The target is a bacterial protein of the YhcH/YjgK/YiaL family, taken here as a single chain that may be one domain of a longer protein.

Target sequence: MIIDKLKNASFYYGISEKIATALKYLEKTDLSEFQNGKYEIEGDDIFVIVQDYHTKPVSEGKFEAHRKYIDIQYIIKGVEKMGYTYVHNLKPSTEYDEEKDIIFLEGDGDFVTVEKGFFTIFATEDAHMPGIESKTSEYVKKAVVKIKV

The site combines two surfaces. One is helical and carries Thr21, Lys24, Tyr25 and Lys28, continuing into a loop with Thr29, Asp30 and Phe34. The other is a strand, Tyr39 to Glu42, followed by Gly43. The site therefore offers lysines on one side, glutamates on the other, and aromatic rings and exposed backbone between them.

The binder is a three-helix miniprotein of 94 residues, which meets the target mainly through helices 1 and 2.

Starting binder sequence: QTEIERLRARRKALFQFFLDLDRSLLGSEEDGKYQRIIALNRAFFRPLREYDALDRAGDSGASRARMGELLAEMREILRQIAPILEELVRAAAQ

This is the structural model for those sequences.
């Protein structure tokens, strides 16, 4: 799991060519005025989902993990807490959904505050619980770049 | 190497070169060119998906004609990207 400012993205280009492409796209693109939706960067290999919502209590959150895609989650506006732990520290609560590339899990993890201008990288072994309120429910606009493994 | 393979490679090369431009060397007046290249890159993928679907479905006269139209569409998109990118390179060299 990685968390940093987008201004520091170049430190992470060496992880993979696809991660570097995704980070460079976020640096070059003003996503603040994008409508919600899916935007292809490199077809199905790299695409971004722009979305917004209000943060929710941790009691309503679920840990999730993915097997086909890595997440880069970039906060365009607002702030949220994201839970994190290794997927093997958790007990699956659903079967893996092949179509949606998602499994839900139960257990405890650590929380980080992610604000405007910050990104996280969640690999396939990084279980995460995004969209969690800090104190009260707040509006968040977020880009989630999906990177095929 | 087939034409579709050349078009895929050229799109990727142009877009990777665009992403590698040092934006700190360019003023905000160039923002429209950035947005245009991003939109054109995105627009490439619809005709590509249609082409791939027709290719998987098998060969027919109608399919070949439509595939030719999709190739032309993809060529046109790349022809629009190249001069915009050249303008950005020139501006960055100033």

At the outset, Arg11 of the binder pairs with target Glu42, Asp20 with Lys24, and Arg49 with Glu40. Leu19, Tyr34, Ile38 and Phe45 supply most of the packing. All structures and effects described here are computed, not measured; they are likely, but remain unverified. Each mutant is compared with the current lead, the best design up to that point.

## Mutant 1: glutamine in place of Arg49

Arg49 lies on helix 2 of the binder, where it forms a salt bridge with target Glu40. Glutamine is polar but uncharged.

Introducing this replacement into the binder is predicted to lower its affinity for the target by a large margin, and the starting design remains the current lead. The model does not settle on a reliable placement for the mutant, so its new contacts cannot be described. The loss of a positive charge facing Glu40 is a plausible cause.

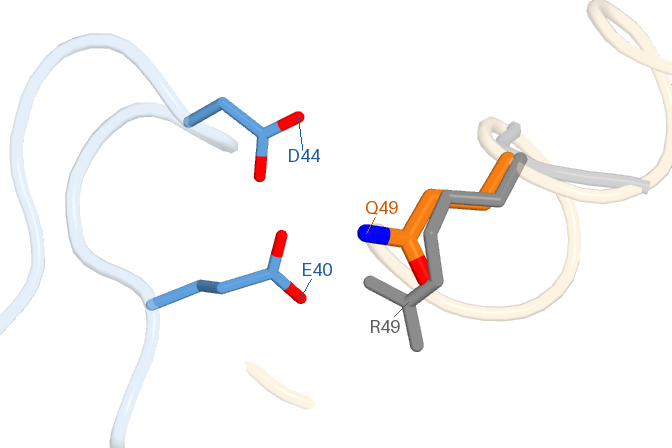
Glutamine in place of Arg49, laid onto the earlier design's pose, with the old side chain in gray, the new one in orange, and target Glu40 and Asp44 in blue. In every panel, a dashed line is a polar contact in that particular model; only those that persist from model to model count as bonds in the text.

## Mutant 2: histidine in place of Arg42

Arg42, also on helix 2, hydrogen-bonds to the backbone of target Lys38 and packs against Tyr39.

The histidine replacement is predicted to render the binder more potent than the current lead at binding the target, and it is carried forward. In the model, His42 hydrogen-bonds to Tyr25 and to the backbone of Glu40, and packs against Tyr25, Tyr39 and Ile41. Nearby, Gln35 gains hydrogen bonds to the backbone of Lys28 and Asp30, and Ile38 now packs on Lys28. A likely reason is that histidine is both aromatic and polar, which suits a site lined by tyrosines and exposed backbone.

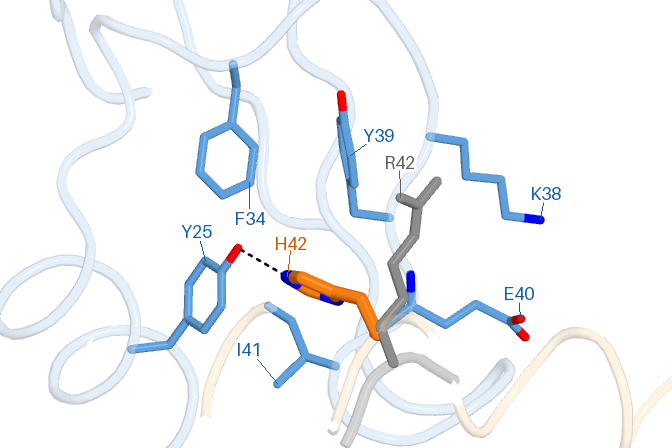
Histidine in place of Arg42, with target Tyr25, Phe34, Lys38, Tyr39, Glu40 and Ile41.

## Mutant 3: phenylalanine in place of His42

The new His42 is now tested against phenylalanine, which keeps an aromatic ring but cannot form the side-chain hydrogen bonds to Tyr25 and the Glu40 backbone.

With phenylalanine in the binder, predicted affinity for the target falls steeply, and His42 stays. No dependable pose emerges for this mutant, so its contacts are unknown. The result suggests that an aromatic ring alone is not enough here and that the polar character of histidine matters.

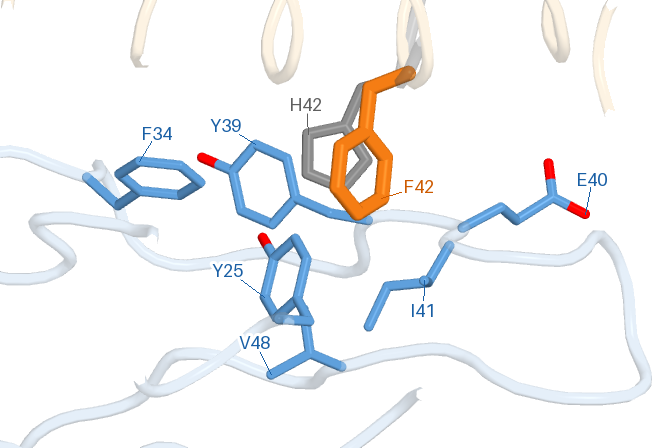
Phenylalanine in place of His42, laid onto the earlier design's pose, with target Tyr25, Phe34, Tyr39, Glu40, Ile41 and Val48.

## Mutant 4: alanine in place of Leu19

Leu19 sits near the end of helix 1. Its side chain packs on target Thr21, Lys24 and Tyr25, while its backbone hydrogen-bonds to Lys28.

Predicted binding by the alanine mutant trails that of the current lead by a wide margin, and the replacement is dropped. The backbone hydrogen bond survives, but the side-chain packing disappears. Gln16 also loses its hydrogen bonds to Thr21 and Glu42, and Gln35 loses one to the Asp30 backbone, although Phe15 newly packs on Ile41. Alanine is probably too small to fill the space that leucine occupies.

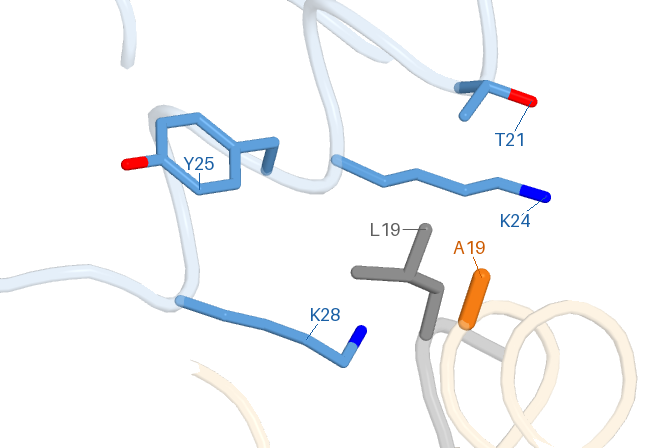
Alanine in place of Leu19, with target Thr21, Lys24, Tyr25 and Lys28.

## Mutant 5: arginine in place of Lys12

Lys12, on helix 1, makes only marginal contact with target Glu42. Arginine preserves the positive charge on a larger side chain.

Introducing this replacement is predicted to keep the binder's affinity for the target about the same, and the current lead is unchanged. Arg12 touches Glu42 as lightly as lysine does. Like charge and similarly slight contact fit the neutral outcome.

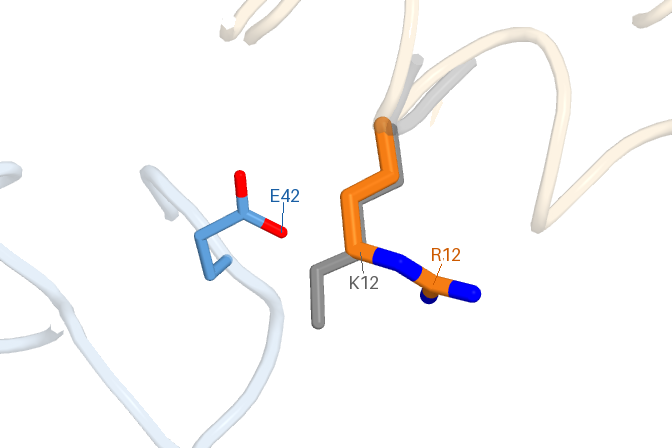
Arginine in place of Lys12, with target Glu42.

## Mutant 6: arginine in place of Asp52

Asp52 lies further along helix 2 and has no lasting contact with the target. The replacement reverses its charge.

The arginine mutant is expected to be about as potent as the current lead at binding the target, so Asp52 is retained. Arg52 finds no steady partner either. Gln35 loses its hydrogen bond to the Lys28 backbone in this model, with no clear effect on the outcome. The position appears to lie too far from the target for its charge to matter much.

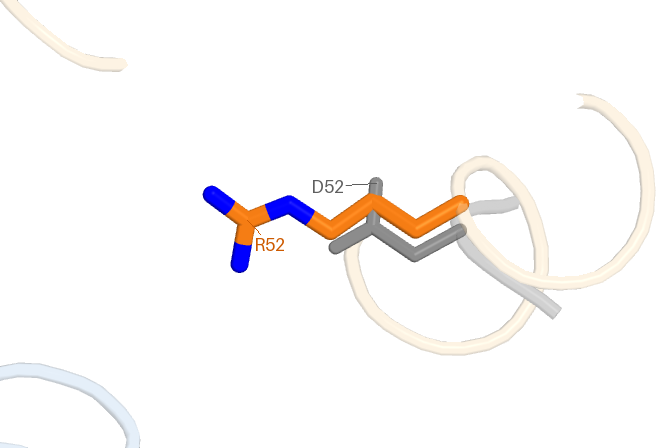
Arginine in place of Asp52, with no target residue close enough to be drawn.

## Mutant 7: leucine in place of Gln35

Gln35 stands near the start of helix 2, where its side chain hydrogen-bonds to the backbone of target Lys28 and Asp30. Leucine is of similar size but apolar.

With leucine at this position, predicted affinity for the target falls sharply, and glutamine stays. Leu35 makes no steady contact with the target, and Ile38 no longer packs on Lys28. The likely cause is the loss of a polar side chain where the target presents backbone to be bonded.

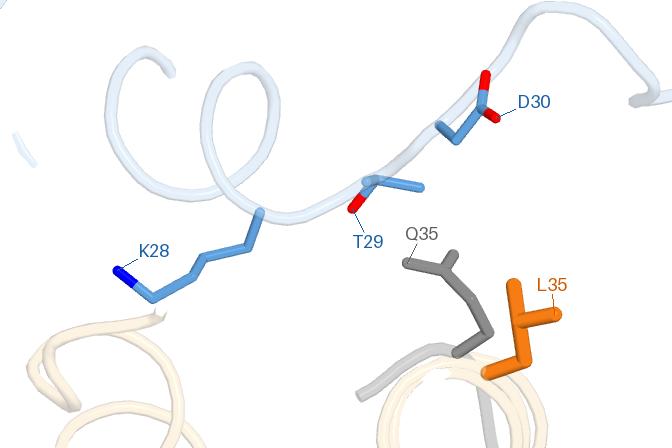
Leucine in place of Gln35, with target Lys28, Thr29 and Asp30.

## Mutant 8: tyrosine in place of Arg49

Position 49 is revisited in the current lead, where Arg49 still pairs with target Glu40. Tyrosine offers an aromatic ring and a hydroxyl group, but no charge.

Predicted binding by the tyrosine mutant trails that of the current lead, and Arg49 is kept. Tyr49 is well occupied in the model: it packs on Glu40 and Gly43 and hydrogen-bonds to both the side chain and the backbone of Asp44. These contacts do not seem to repay the lost salt bridge, an inference that also fits the glutamine mutant.

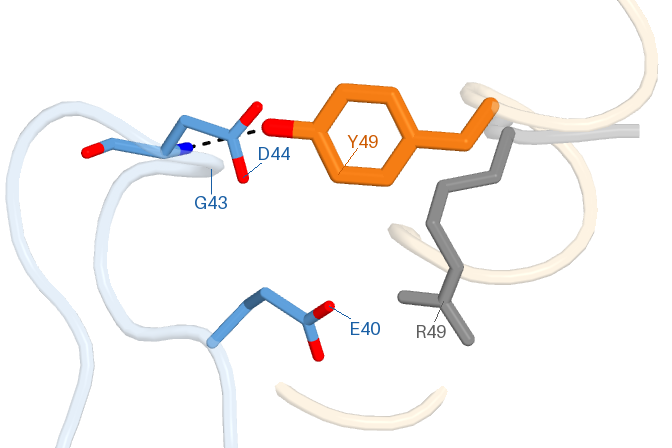
Tyrosine in place of Arg49, with target Glu40, Gly43 and Asp44.

## Mutant 9: leucine in place of Ile38

Ile38, in the middle of the helix 2 contact surface, packs on target Tyr25, Lys28 and Thr29. Leucine has the same number of carbons but a different shape.

Introducing leucine is predicted to lower the binder's affinity for the target, and isoleucine remains. Leu38 still packs on Tyr25 and Thr29 but no longer on Lys28. Hydrogen bonds from Gln16 to Glu42 and from Gln35 to the Lys28 and Asp30 backbone also vanish. The branching of isoleucine may simply fit this surface better.

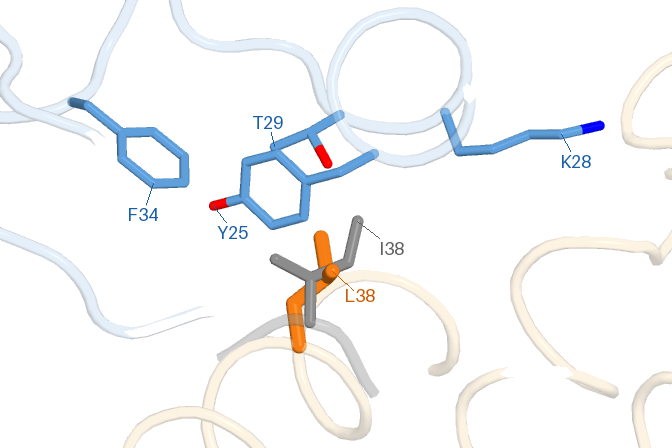
Leucine in place of Ile38, with target Tyr25, Lys28, Thr29 and Phe34.

## Mutant 10: valine in place of Asn41

Asn41, on helix 2, hydrogen-bonds through its side chain to the backbone of target Ile41. Valine is apolar and cannot do so.

The valine mutant is predicted to be less potent than the current lead at binding the target, and asparagine is retained. Val41 makes no steady contact. Gln16 loses its hydrogen bonds to Thr21 and Glu42, and Ile38 its packing on Lys28, while Phe15 gains packing on Ile41. An unanswered backbone partner on the strand is a reasonable explanation.

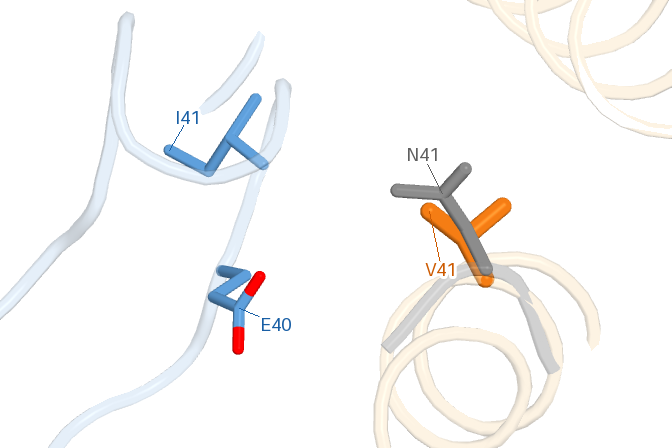
Valine in place of Asn41, with target Glu40 and Ile41.

## Mutant 11: serine in place of Arg23

Arg23 belongs to the loop between helices 1 and 2, and its side chain hydrogen-bonds to the backbone of target Lys28. Serine is much smaller and uncharged.

With serine in the loop, predicted affinity for the target rises, and the replacement joins His42 in the current lead. The contacts do not explain this: Ser23 only grazes Lys28, and Gln16 loses its hydrogen bond to Glu42. Removing a positive charge from beside a lysine may help, but that is a tentative reading.

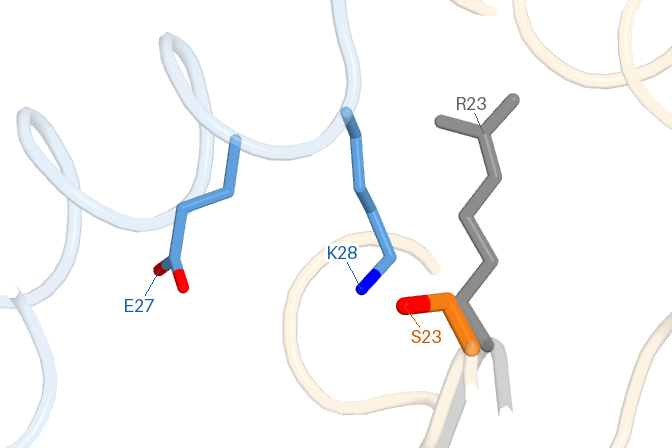
Serine in place of Arg23, with target Glu27 and Lys28.

## Mutant 12: aspartate in place of Leu19

In the current lead, Leu19 packs on target Lys24 and Tyr25 and keeps its backbone hydrogen bond to Lys28. Aspartate brings a negative charge close to the lysines.

Predicted binding by the aspartate mutant falls far short of that of the current lead, so leucine stays. The binder shifts in the model. Asp19 retains only the backbone hydrogen bond, Asp20 loses its salt bridge with Lys24, Gln16 its hydrogen bond to Thr21, and His42 its packing on Ile41. As with alanine, the missing apolar bulk is the probable cause.

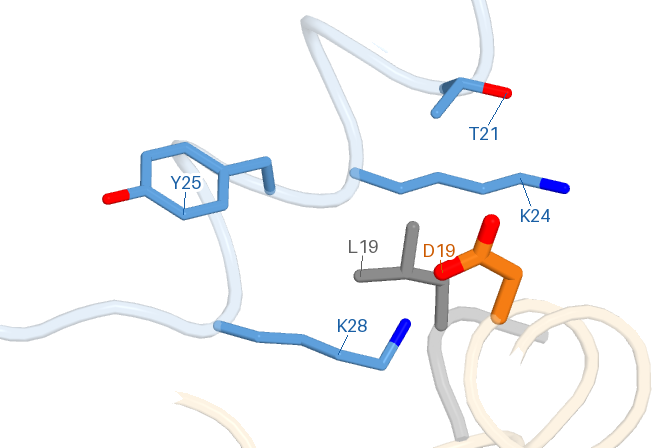
Aspartate in place of Leu19, with target Thr21, Lys24, Tyr25 and Lys28.

## Mutant 13: alanine in place of Ser60

Ser60 is on helix 3, away from the interface, and has no steady contact with the target.

Introducing alanine here is predicted to leave the binder's affinity for the target about the same, and the current lead stands. Ala60 makes no steady contact either, as expected for a small replacement at a site remote from the target.

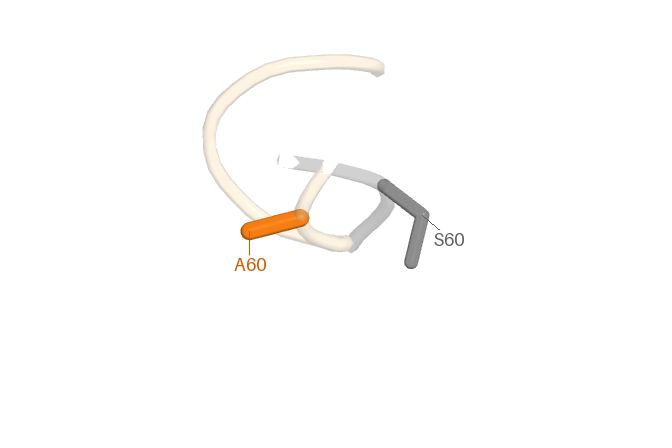
Alanine in place of Ser60, with no target residue close enough to be drawn.

## Mutant 14: glutamine in place of His42

His42 now packs on target Phe34 as well as Tyr25, Tyr39 and Ile41, and hydrogen-bonds to Tyr25 and the Glu40 backbone. Glutamine is polar but has no ring.

The glutamine mutant is predicted to be less potent than the current lead at binding the target, and histidine is kept. Gln42 preserves the hydrogen bond to the Glu40 backbone and packs on Tyr39 and Glu40, but loses Tyr25, Phe34 and Ile41. Gln35 also loses its contacts with Lys28 and Asp30. Polarity without an aromatic ring seems insufficient here.

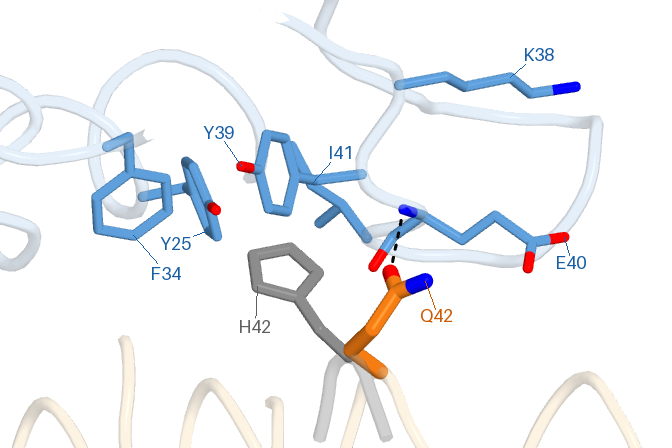
Glutamine in place of His42, with target Tyr25, Phe34, Lys38, Tyr39, Glu40 and Ile41.

## Mutant 15: arginine in place of Lys12

The same replacement as in mutant 5 is now made alongside Ser23. Lys12 still makes only slight contact with target Glu42.

With arginine at this position, predicted affinity for the target again holds about level, and lysine is retained. This time Arg12 forms a salt bridge with Glu42, yet no clear gain follows. Arg11 already pairs with that glutamate, so a second partner may add little.

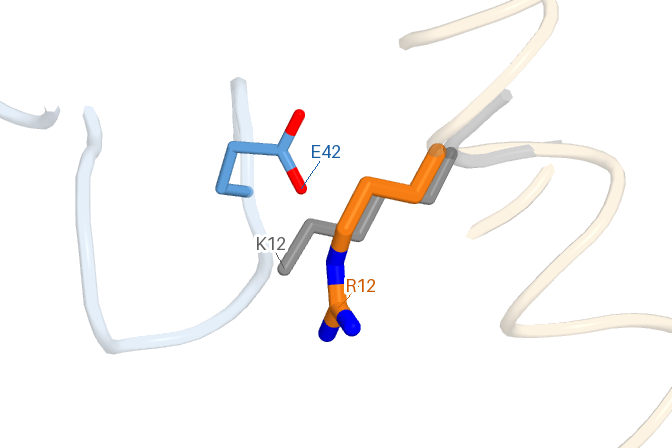
Arginine in place of Lys12, with target Glu42.

## The final design and what the target favors

The best design overall carries two replacements, histidine for Arg42 and serine for Arg23, and is predicted to bind far better than the starting design.

Final binder sequence: QTEIERLRARRKALFQFFLDLDSSLLGSEEDGKYQRIIALNHAFFRPLREYDALDRAGDSGASRARMGELLAEMREILRQIAPILEELVRAAAQ

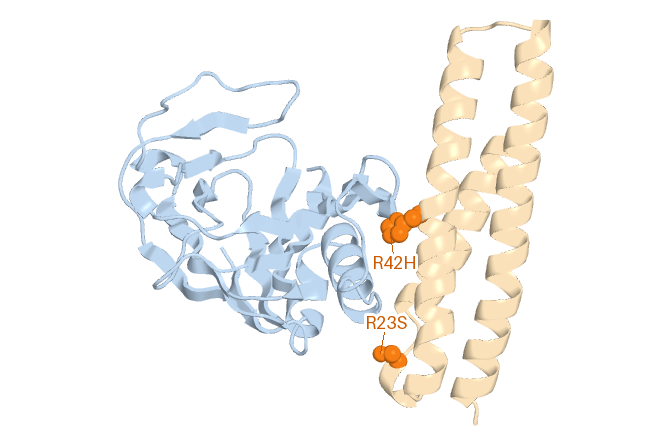
The whole final complex, with the target in pale blue, the binder in pale orange, and the side chains that differ from the start as orange spheres.

The predictions favor a binder that matches each part of this site with a distinct kind of side chain. Against the helical surface, position 19 calls for apolar bulk: both alanine and aspartate cost a great deal. Isoleucine at position 38 is preferred to leucine. Position 42, between the target's tyrosines and its strand, favors a side chain that is both aromatic and polar; histidine outperforms arginine, phenylalanine and glutamine.

Where the target exposes backbone, polar side chains appear valuable, namely Gln35 at Lys28 and Asp30, and Asn41 at Ile41. Apolar replacements are best avoided at both. Opposite Glu40, position 49 favors arginine, since neither glutamine nor tyrosine compensates for it. Arg11 and Asp20 form salt bridges with Glu42 and Lys24 in the final model, but neither is tested directly.

The loop at position 23 favors serine over arginine, for reasons the contacts leave open. Positions 12, 52 and 60 tolerate the replacements tried and offer little evident leverage. A new contact is not in itself a gain: Tyr49 and Arg12 both acquire partners without improving predicted binding.